The binder covers one face of a target helix, where hydrophobic side chains sit among glutamates, and reaches across to a neighbouring loop. The target is an M67 family peptidase from Candidatus Bathyarchaeota, possibly a single domain of it, and the binder is a 63-residue minibinder that meets it mainly through two helices. All structures and changes in binding described here are computed, not measured.

Target sequence: MLVINKADLEKIVSHAARGFPNEVCGILTGRRRRGAKLVEGVHEITNVLSSPFRYEMDPEEQLRVFEEAEAKSLEVLGFYHSHPYSDASPSAVDRSLASYRGLSYVIYSIPTKSVASFVWNGESFEAEEVRVVAGNRNRLFPLEK

Starting binder: MRASGVSEEVAERLIRVFFRMHREEVRAAVRAGDEEKLKSMIRSLGIEPDNPLFRRFYEELRR

Here is the predicted structure of the unmutated complex.
């Protein structure tokens, strides 16, 4: 399960809108807790391909994000990219890059305005629940019924 | 080894940082001789692992 606050999801959506008609990509950092991935950082990465159908992350930017996450004792939880012209389903290209079990592969679809997350199980992508939480967590507000 | 647009130095540093962040999984893969697990981790970084650098990396991890 991937847990992301609304503000961080909006960063992904805004990034996708700014990069249209090309795919955008980025890195999700945070912590794992009781089988959940808790997103704490959304890092925009330059797609070095000017393409609406493919992405490749800038490797120096990727390295900076990884080093920063390590310095803060955060984990790389996964990656995101946008689909400017298709739904949030993994493409054949996305599957060809499928690799490390346990990372989230998040797709935001511009035309459907939907987000989906997938985890590689060794044979295929399995859908992973995405839970969007308010920027104000419940502990910051008294419990209401 | 040829990752598109990636220098060998940057690729090596990416792999090292990522493997440090997943140290327990890397150690388990090495103990099991599971080279495909290690290669899949490298591919997740956008790096193709079919080159002499992977062999040197793997031998280094086995020590």
């Amino acid at each position: 399960m991937l847990v992301i606050n609304k503000a961080d999801l909006e960063k992904i959506v805004s990034h996708a809108a700014r990069g249209f008609p090309n795919e955008v990509c980025g890195i999700l950092t945070g912590r794992r807790r009781r089988g959940a991935k808790l997103v704490e950082g959304v890092h925009e990465i330059t797609n070095v391909l000017s393409s609406p159908f493919r992405y490749e992350m800038d490797p120096e930017e990727q390295l900076r994000v990884f080093e920063e996450a390590e310095a803060k004792s955060l984990e790389v939880l996964g990656f995101y990219h946008s689909h400017p012209y298709s739904d949030a389903s993994p493409s054949a290209v996305d599957r060809s890059l499928a690799s490390y079990r346990g990372l989230s592969y998040v797709i935001y679809s511009i035309p459907t305005k939907s987000v989906a997350s997938f985890v590689w199980n060794g044979e295929s992508f399995e859908a992973e629940e995405v839970r969007v939480v308010a920027g104000n967590r419940n502990r910051l507000f008294p419990l209401e019924k | 080894m040829r990752a598109s647009g990636v220098s060998e130095e940057v690729a090596e540093r990416l792999i090292r940082v990522f493997f440090r962040m997943h140290r327990e999984e890397v150690r388990a893969a090495v103990r099991a001789g599971d080279e495909e697990k290690l290669k899949s981790m490298i591919r997740s970084l956008g790096i193709e692992p079919d080159n002499p650098l992977f062999r040197r990396f793997y031998e280094e991890l086995r020590r």

Each round changes binder residues in the baseline, the best design so far.

## Round 1: Position 41

Q: What does M41V do in the binder's second helix?

A: It is predicted to weaken binding greatly and is dropped. Both methionine and valine touch target Tyr100, so the contacts hardly explain the loss. The shorter, branched valine may fill the space poorly or unsettle the helix.

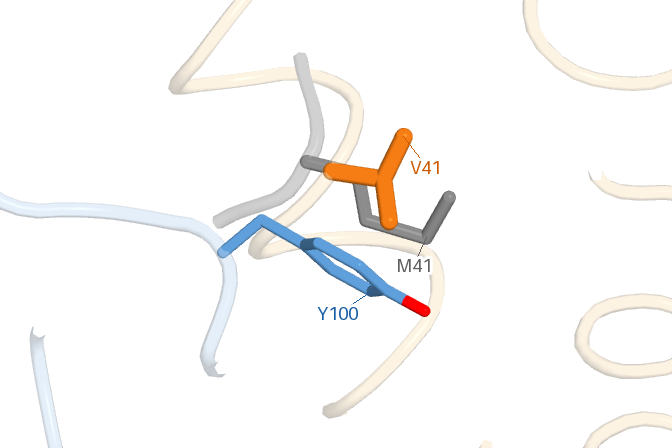
M41V beside target Tyr100, with the old side chain gray, the new one orange and the target blue. The close-ups each come from a single predicted structure, whose polar contacts are dashed; a bond that most other predictions lack is treated as absent in the text.

## Round 2: Position 6

Q: How does V6Y fare in the binder's opening loop?

A: Predicted binding strengthens, and Tyr6 joins the baseline. Like valine, it rests against target Pro59, but it also hydrogen bonds to target Gln62, which plausibly accounts for the gain.

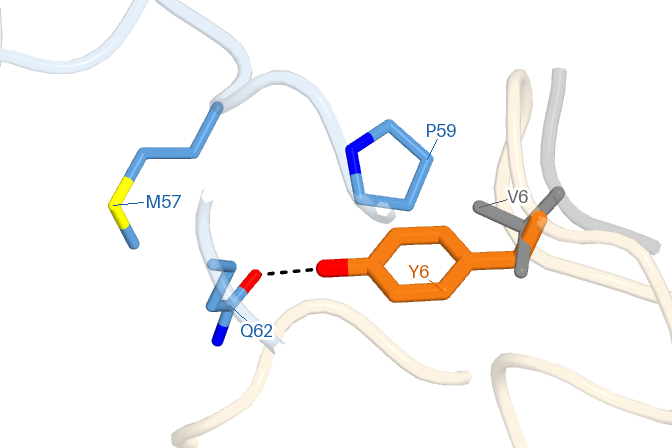
V6Y with target Met57, Pro59 and Gln62.

## Round 3: Position 21

Q: What follows from M21L in the first helix?

A: The change is predicted to weaken binding, so methionine stays. Met21 reaches target Ala69, Glu70, Glu75 and Val76, whereas leucine meets Phe66 and Glu70. A long, flexible chain seems to fit this patch better. Binder Tyr6 also loses its hydrogen bond.

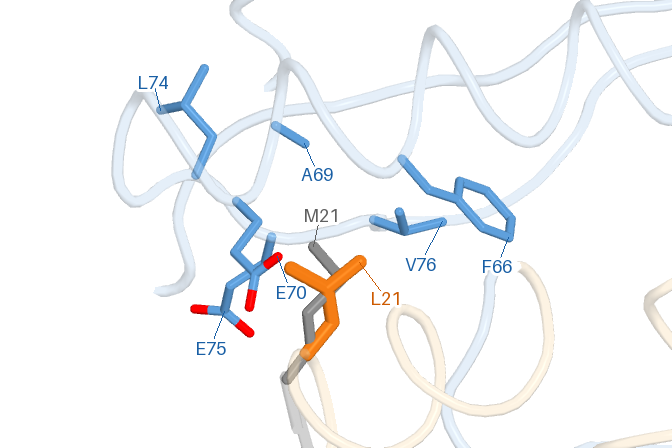
M21L with target Phe66, Ala69, Glu70, Glu75 and Val76.

## Round 4: Position 40

Q: What happens when S40F puts a ring on the second helix?

A: Predicted binding is about the same, and serine stays. Phenylalanine still touches target Ser99, but the backbone hydrogen bond to it disappears and the ring finds no new partner.

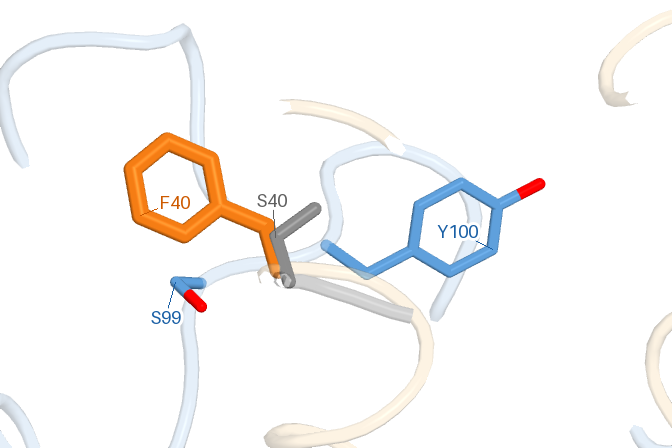
S40F beside target Ser99 and Tyr100.

## Round 5: Positions 10, 21, 37 and 45

Q: How do V10S, M21L, K37A and L45Q act together?

A: They are predicted to weaken binding sharply, and none is kept. In the baseline, Val10 touches target Pro59 and Leu63, Met21 the patch around target Val76, Lys37 target Tyr100, and Leu45 target Phe66. The variant cannot be placed reliably, so lost hydrophobic packing is only a likely cause.

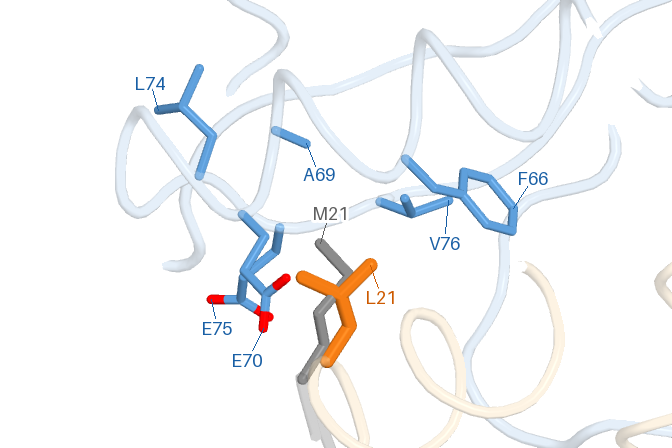
M21L with target Phe66, Ala69, Glu70 and Val76.

## Round 6: Position 44

Q: What is the effect of S44A in the second helix?

A: It is predicted to strengthen binding and is carried forward. Alanine keeps serine's contact with target Tyr100 and gains a backbone hydrogen bond to target Ser99. Its preference for helices may help hold the backbone in place.

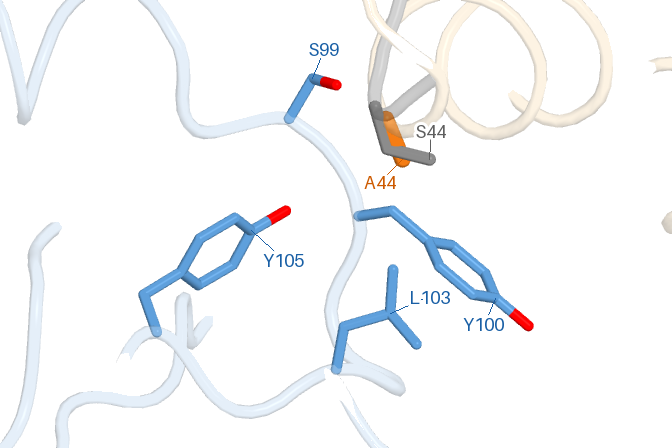
S44A with target Ser99, Tyr100, Leu103 and Tyr105.

## Round 7: Positions 2, 21 and 25

Q: What comes of combining R2F, M21N and E25W?

A: Modelled binding weakens greatly, and the baseline stands. Arg2 has no stable target contact, but Met21 lies against a largely hydrophobic patch and Glu25 hydrogen bonds to target Tyr100. Polar asparagine and bulky tryptophan may disrupt these, though there is no trustworthy bound structure to check.

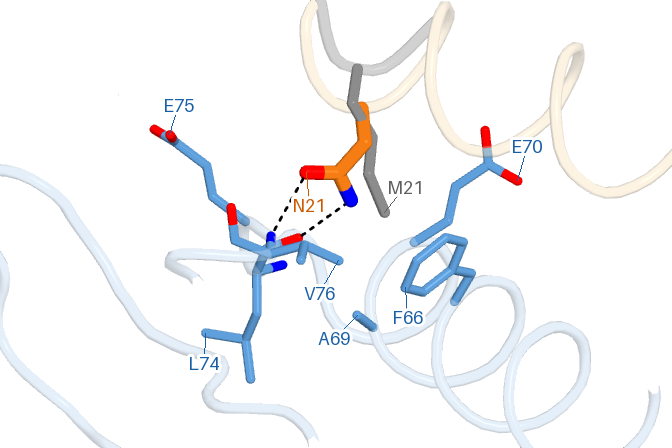
M21N with target Phe66, Ala69, Glu70 and Val76.

## Round 8: Positions 14, 25, 43 and 44

Q: How does the binder respond to L14M, E25D, R43D and A44L?

A: Binding is expected to weaken a great deal, so the set is discarded. Met14 keeps leucine's partners, and position 43 still only grazes target Ser99. Asp25 hydrogen bonds to target Tyr100 but no longer packs against it. Leu44 reaches target Phe79, Leu103 and Tyr105, while backbone hydrogen bonds to target Ser99 and Gln62 vanish. Its bulk may push the second helix away, but no change is isolated.

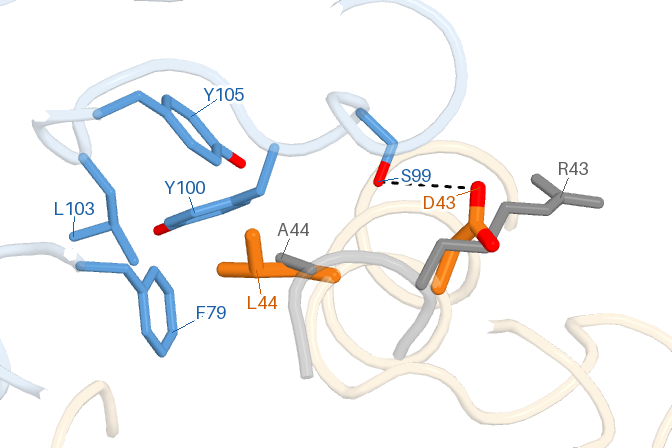
A44L and R43D with target Phe79, Ser99, Tyr100, Leu103 and Tyr105.

## Round 9: Position 25

Q: What does E25M do in the first helix?

A: It weakens predicted binding and is left out. Methionine lies against target Tyr100 as glutamate does, but lacks the hydrogen bond, suggesting that this polar link matters.

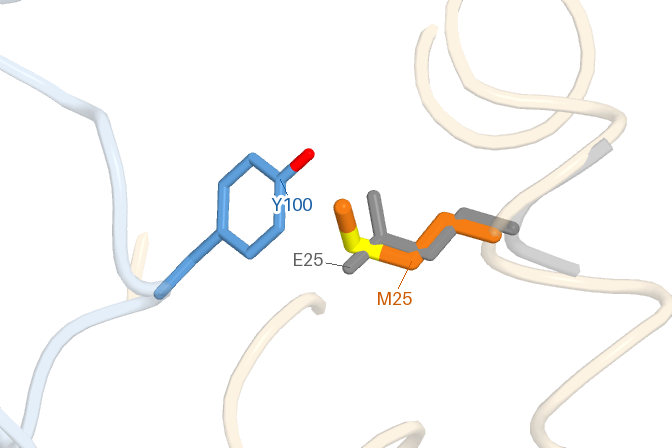
E25M beside target Tyr100.

## Round 10: Positions 10, 22 and 40

Q: What is the joint effect of V10I, H22R and S40A?

A: They are predicted to strengthen binding, and all enter the baseline. The larger Ile10 adds target Glu60 to valine's contacts with Pro59 and Leu63. Where histidine only brushes target Tyr100, Arg22 hydrogen bonds to it and to the backbone of target Gly102, despite the like charge of target Arg32 nearby. Ala40 still touches target Ser99 but loses the backbone hydrogen bond. The credit cannot be divided from this round alone.

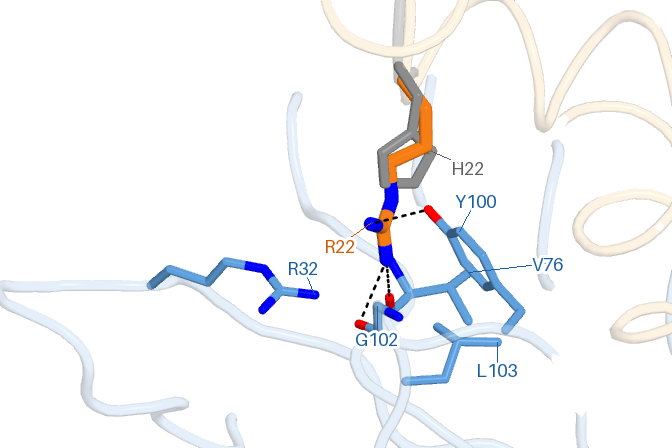
H22R with target Arg32, Tyr100 and Gly102.

## Round 11: Position 25

Q: How does E25A fare?

A: Binding is predicted to weaken, so glutamate remains. Alanine scarcely reaches target Tyr100 and, like methionine, makes no hydrogen bond to it, which again points to the value of that bond.

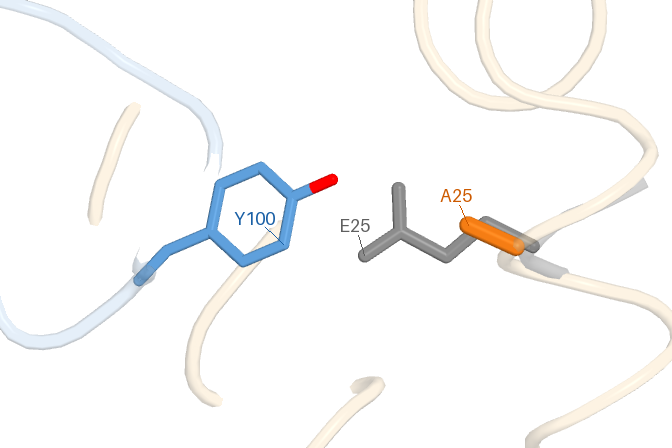
E25A beside target Tyr100.

## Round 12: Position 22

Q: What follows from R22I in the first helix?

A: This change is predicted to weaken binding and is dropped. Isoleucine touches target Tyr100 without arginine's hydrogen bonds. The binder shifts, and its Tyr6 loses hold of target Gln62. Arginine's bonds apparently outweigh any repulsion from target Arg32.

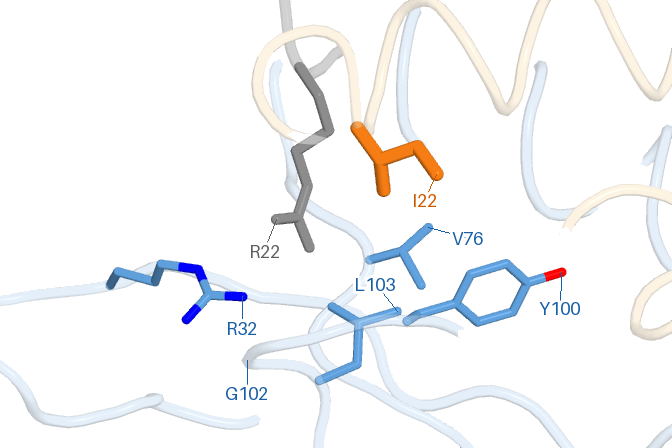
R22I with target Arg32, Tyr100 and Gly102.

## Round 13: Positions 1, 6, 43 and 51

Q: What do M1P, Y6M, R43K and N51D do together?

A: Computed binding strengthens, making this the new baseline. Arg43 hardly meets the target, whereas Lys43 hydrogen bonds to the backbone of target Ser96 and leans on Ser99. Met6 keeps target Pro59 but gives up Gln62. Backbone hydrogen bonds appear from binder Ser4 to target Glu56, and from binder Ala40 and Ala44 to target Ser99. Positions 1 and 51 make no lasting contact before or after. A better seated second helix may explain the gain, though no single change can claim it.

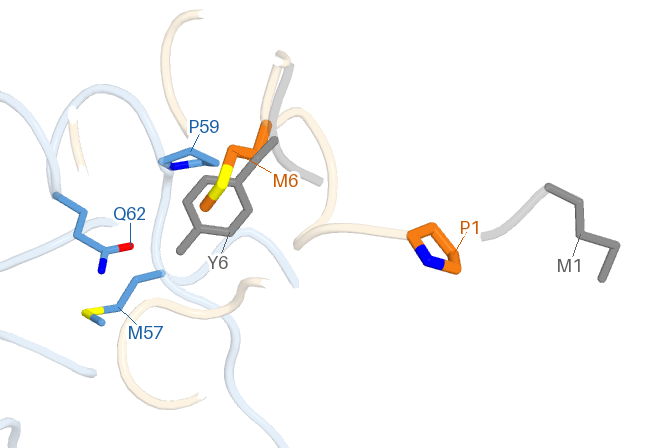
Y6M and M1P with target Met57, Pro59 and Gln62.

## Round 14: Position 3

Q: What happens with A3I in the opening loop?

A: Predicted binding is essentially unchanged, and alanine stays. Either residue touches target Glu56, and the extra bulk reaches nothing new.

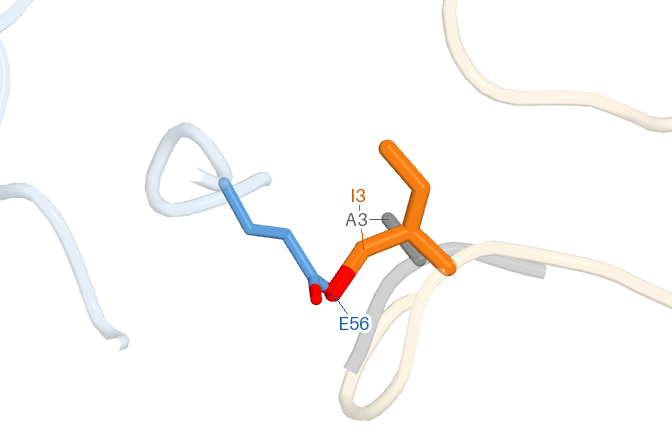
A3I beside target Glu56.

## Round 15: Positions 13, 14 and 40

Q: How do R13F, L14F and A40G fare?

A: The set is predicted to weaken binding severely and is rejected. In the baseline, Arg13 forms a salt bridge with target Glu67, Leu14 nestles among target Gln62, Leu63 and Phe66, and Ala40 meets target Ser99 and Tyr100. No dependable complex emerges for the variant. Lost charge pairing, crowding and a looser helix are all possible causes.

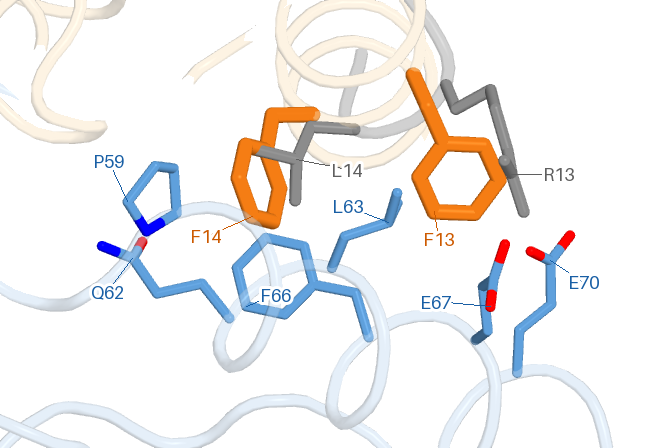
L14F and R13F with target Gln62, Leu63, Phe66 and Glu67.

## Round 16: Positions 3, 37 and 44

Q: What results from A3L, K37R and A44G?

A: Modelled binding weakens, and the baseline is retained. Leu3 touches target Glu56 just as alanine does. Arg37 trades target Tyr100 for the like-charged Arg101, and Gly44 keeps its backbone hydrogen bond but also loses Tyr100. Reduced packing around that ring and charge repulsion may both contribute.

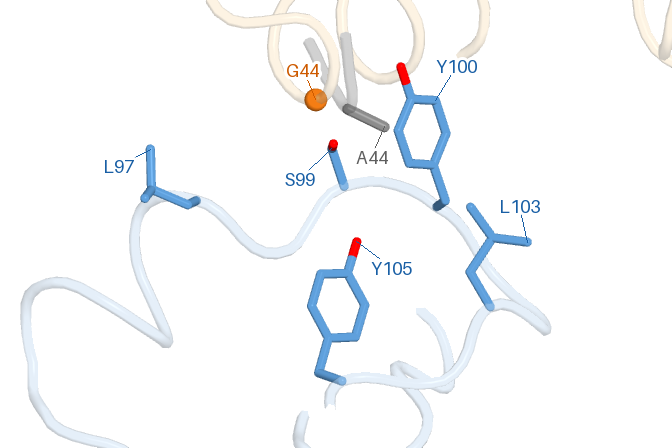
A44G with target Leu97, Ser99, Tyr100 and Leu103.

## What the target wants

The best design is the one from round 13, predicted to bind far more strongly than the start. It carries M1P, V6M, V10I, H22R, S40A, R43K, S44A and N51D.

Final binder: PRASGMSEEIAERLIRVFFRMRREEVRAAVRAGDEEKLKAMIKALGIEPDDPLFRRFYEELRR

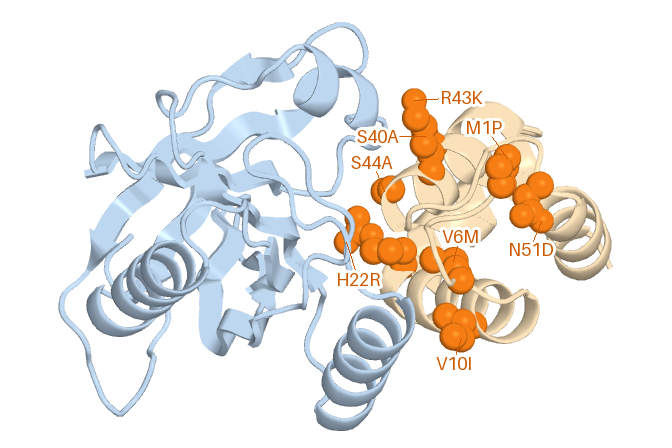
The final complex, with the target pale blue, the binder pale orange and side chains that differ from the start as orange spheres.

Along the target helix, the predictions favor a hydrophobic stripe. Binder Met6, Ile10, Leu14, Val17, Phe18 and Leu45 cover target Pro59, Leu63 and Phe66, while the long, flexible Met21 reaches target Ala69 and Val76. Binder Arg13 and Arg20 pair with target Glu67 and Glu70, though neither is tested alone.

At the target loop, they favor surrounding Tyr100 with both packing and hydrogen bonds. Binder Lys37 and Met41 supply packing, and the long polar Arg22 and Glu25 supply bonds, with Arg22 also forming a salt bridge to target Glu75. Small alanines at binder positions 40 and 44 sit close to target Ser99, and binder Lys43 reaches the backbone of target Ser96.

The predictions argue against valine at binder position 41, leucine at 21, and nonpolar residues at 22 or 25. Added bulk at 3 or 40 brings no predicted benefit. Leucine or glycine at 44, arginine at 37 and aromatic rings at 13 and 14 are also suspect, although that evidence comes only from combined changes.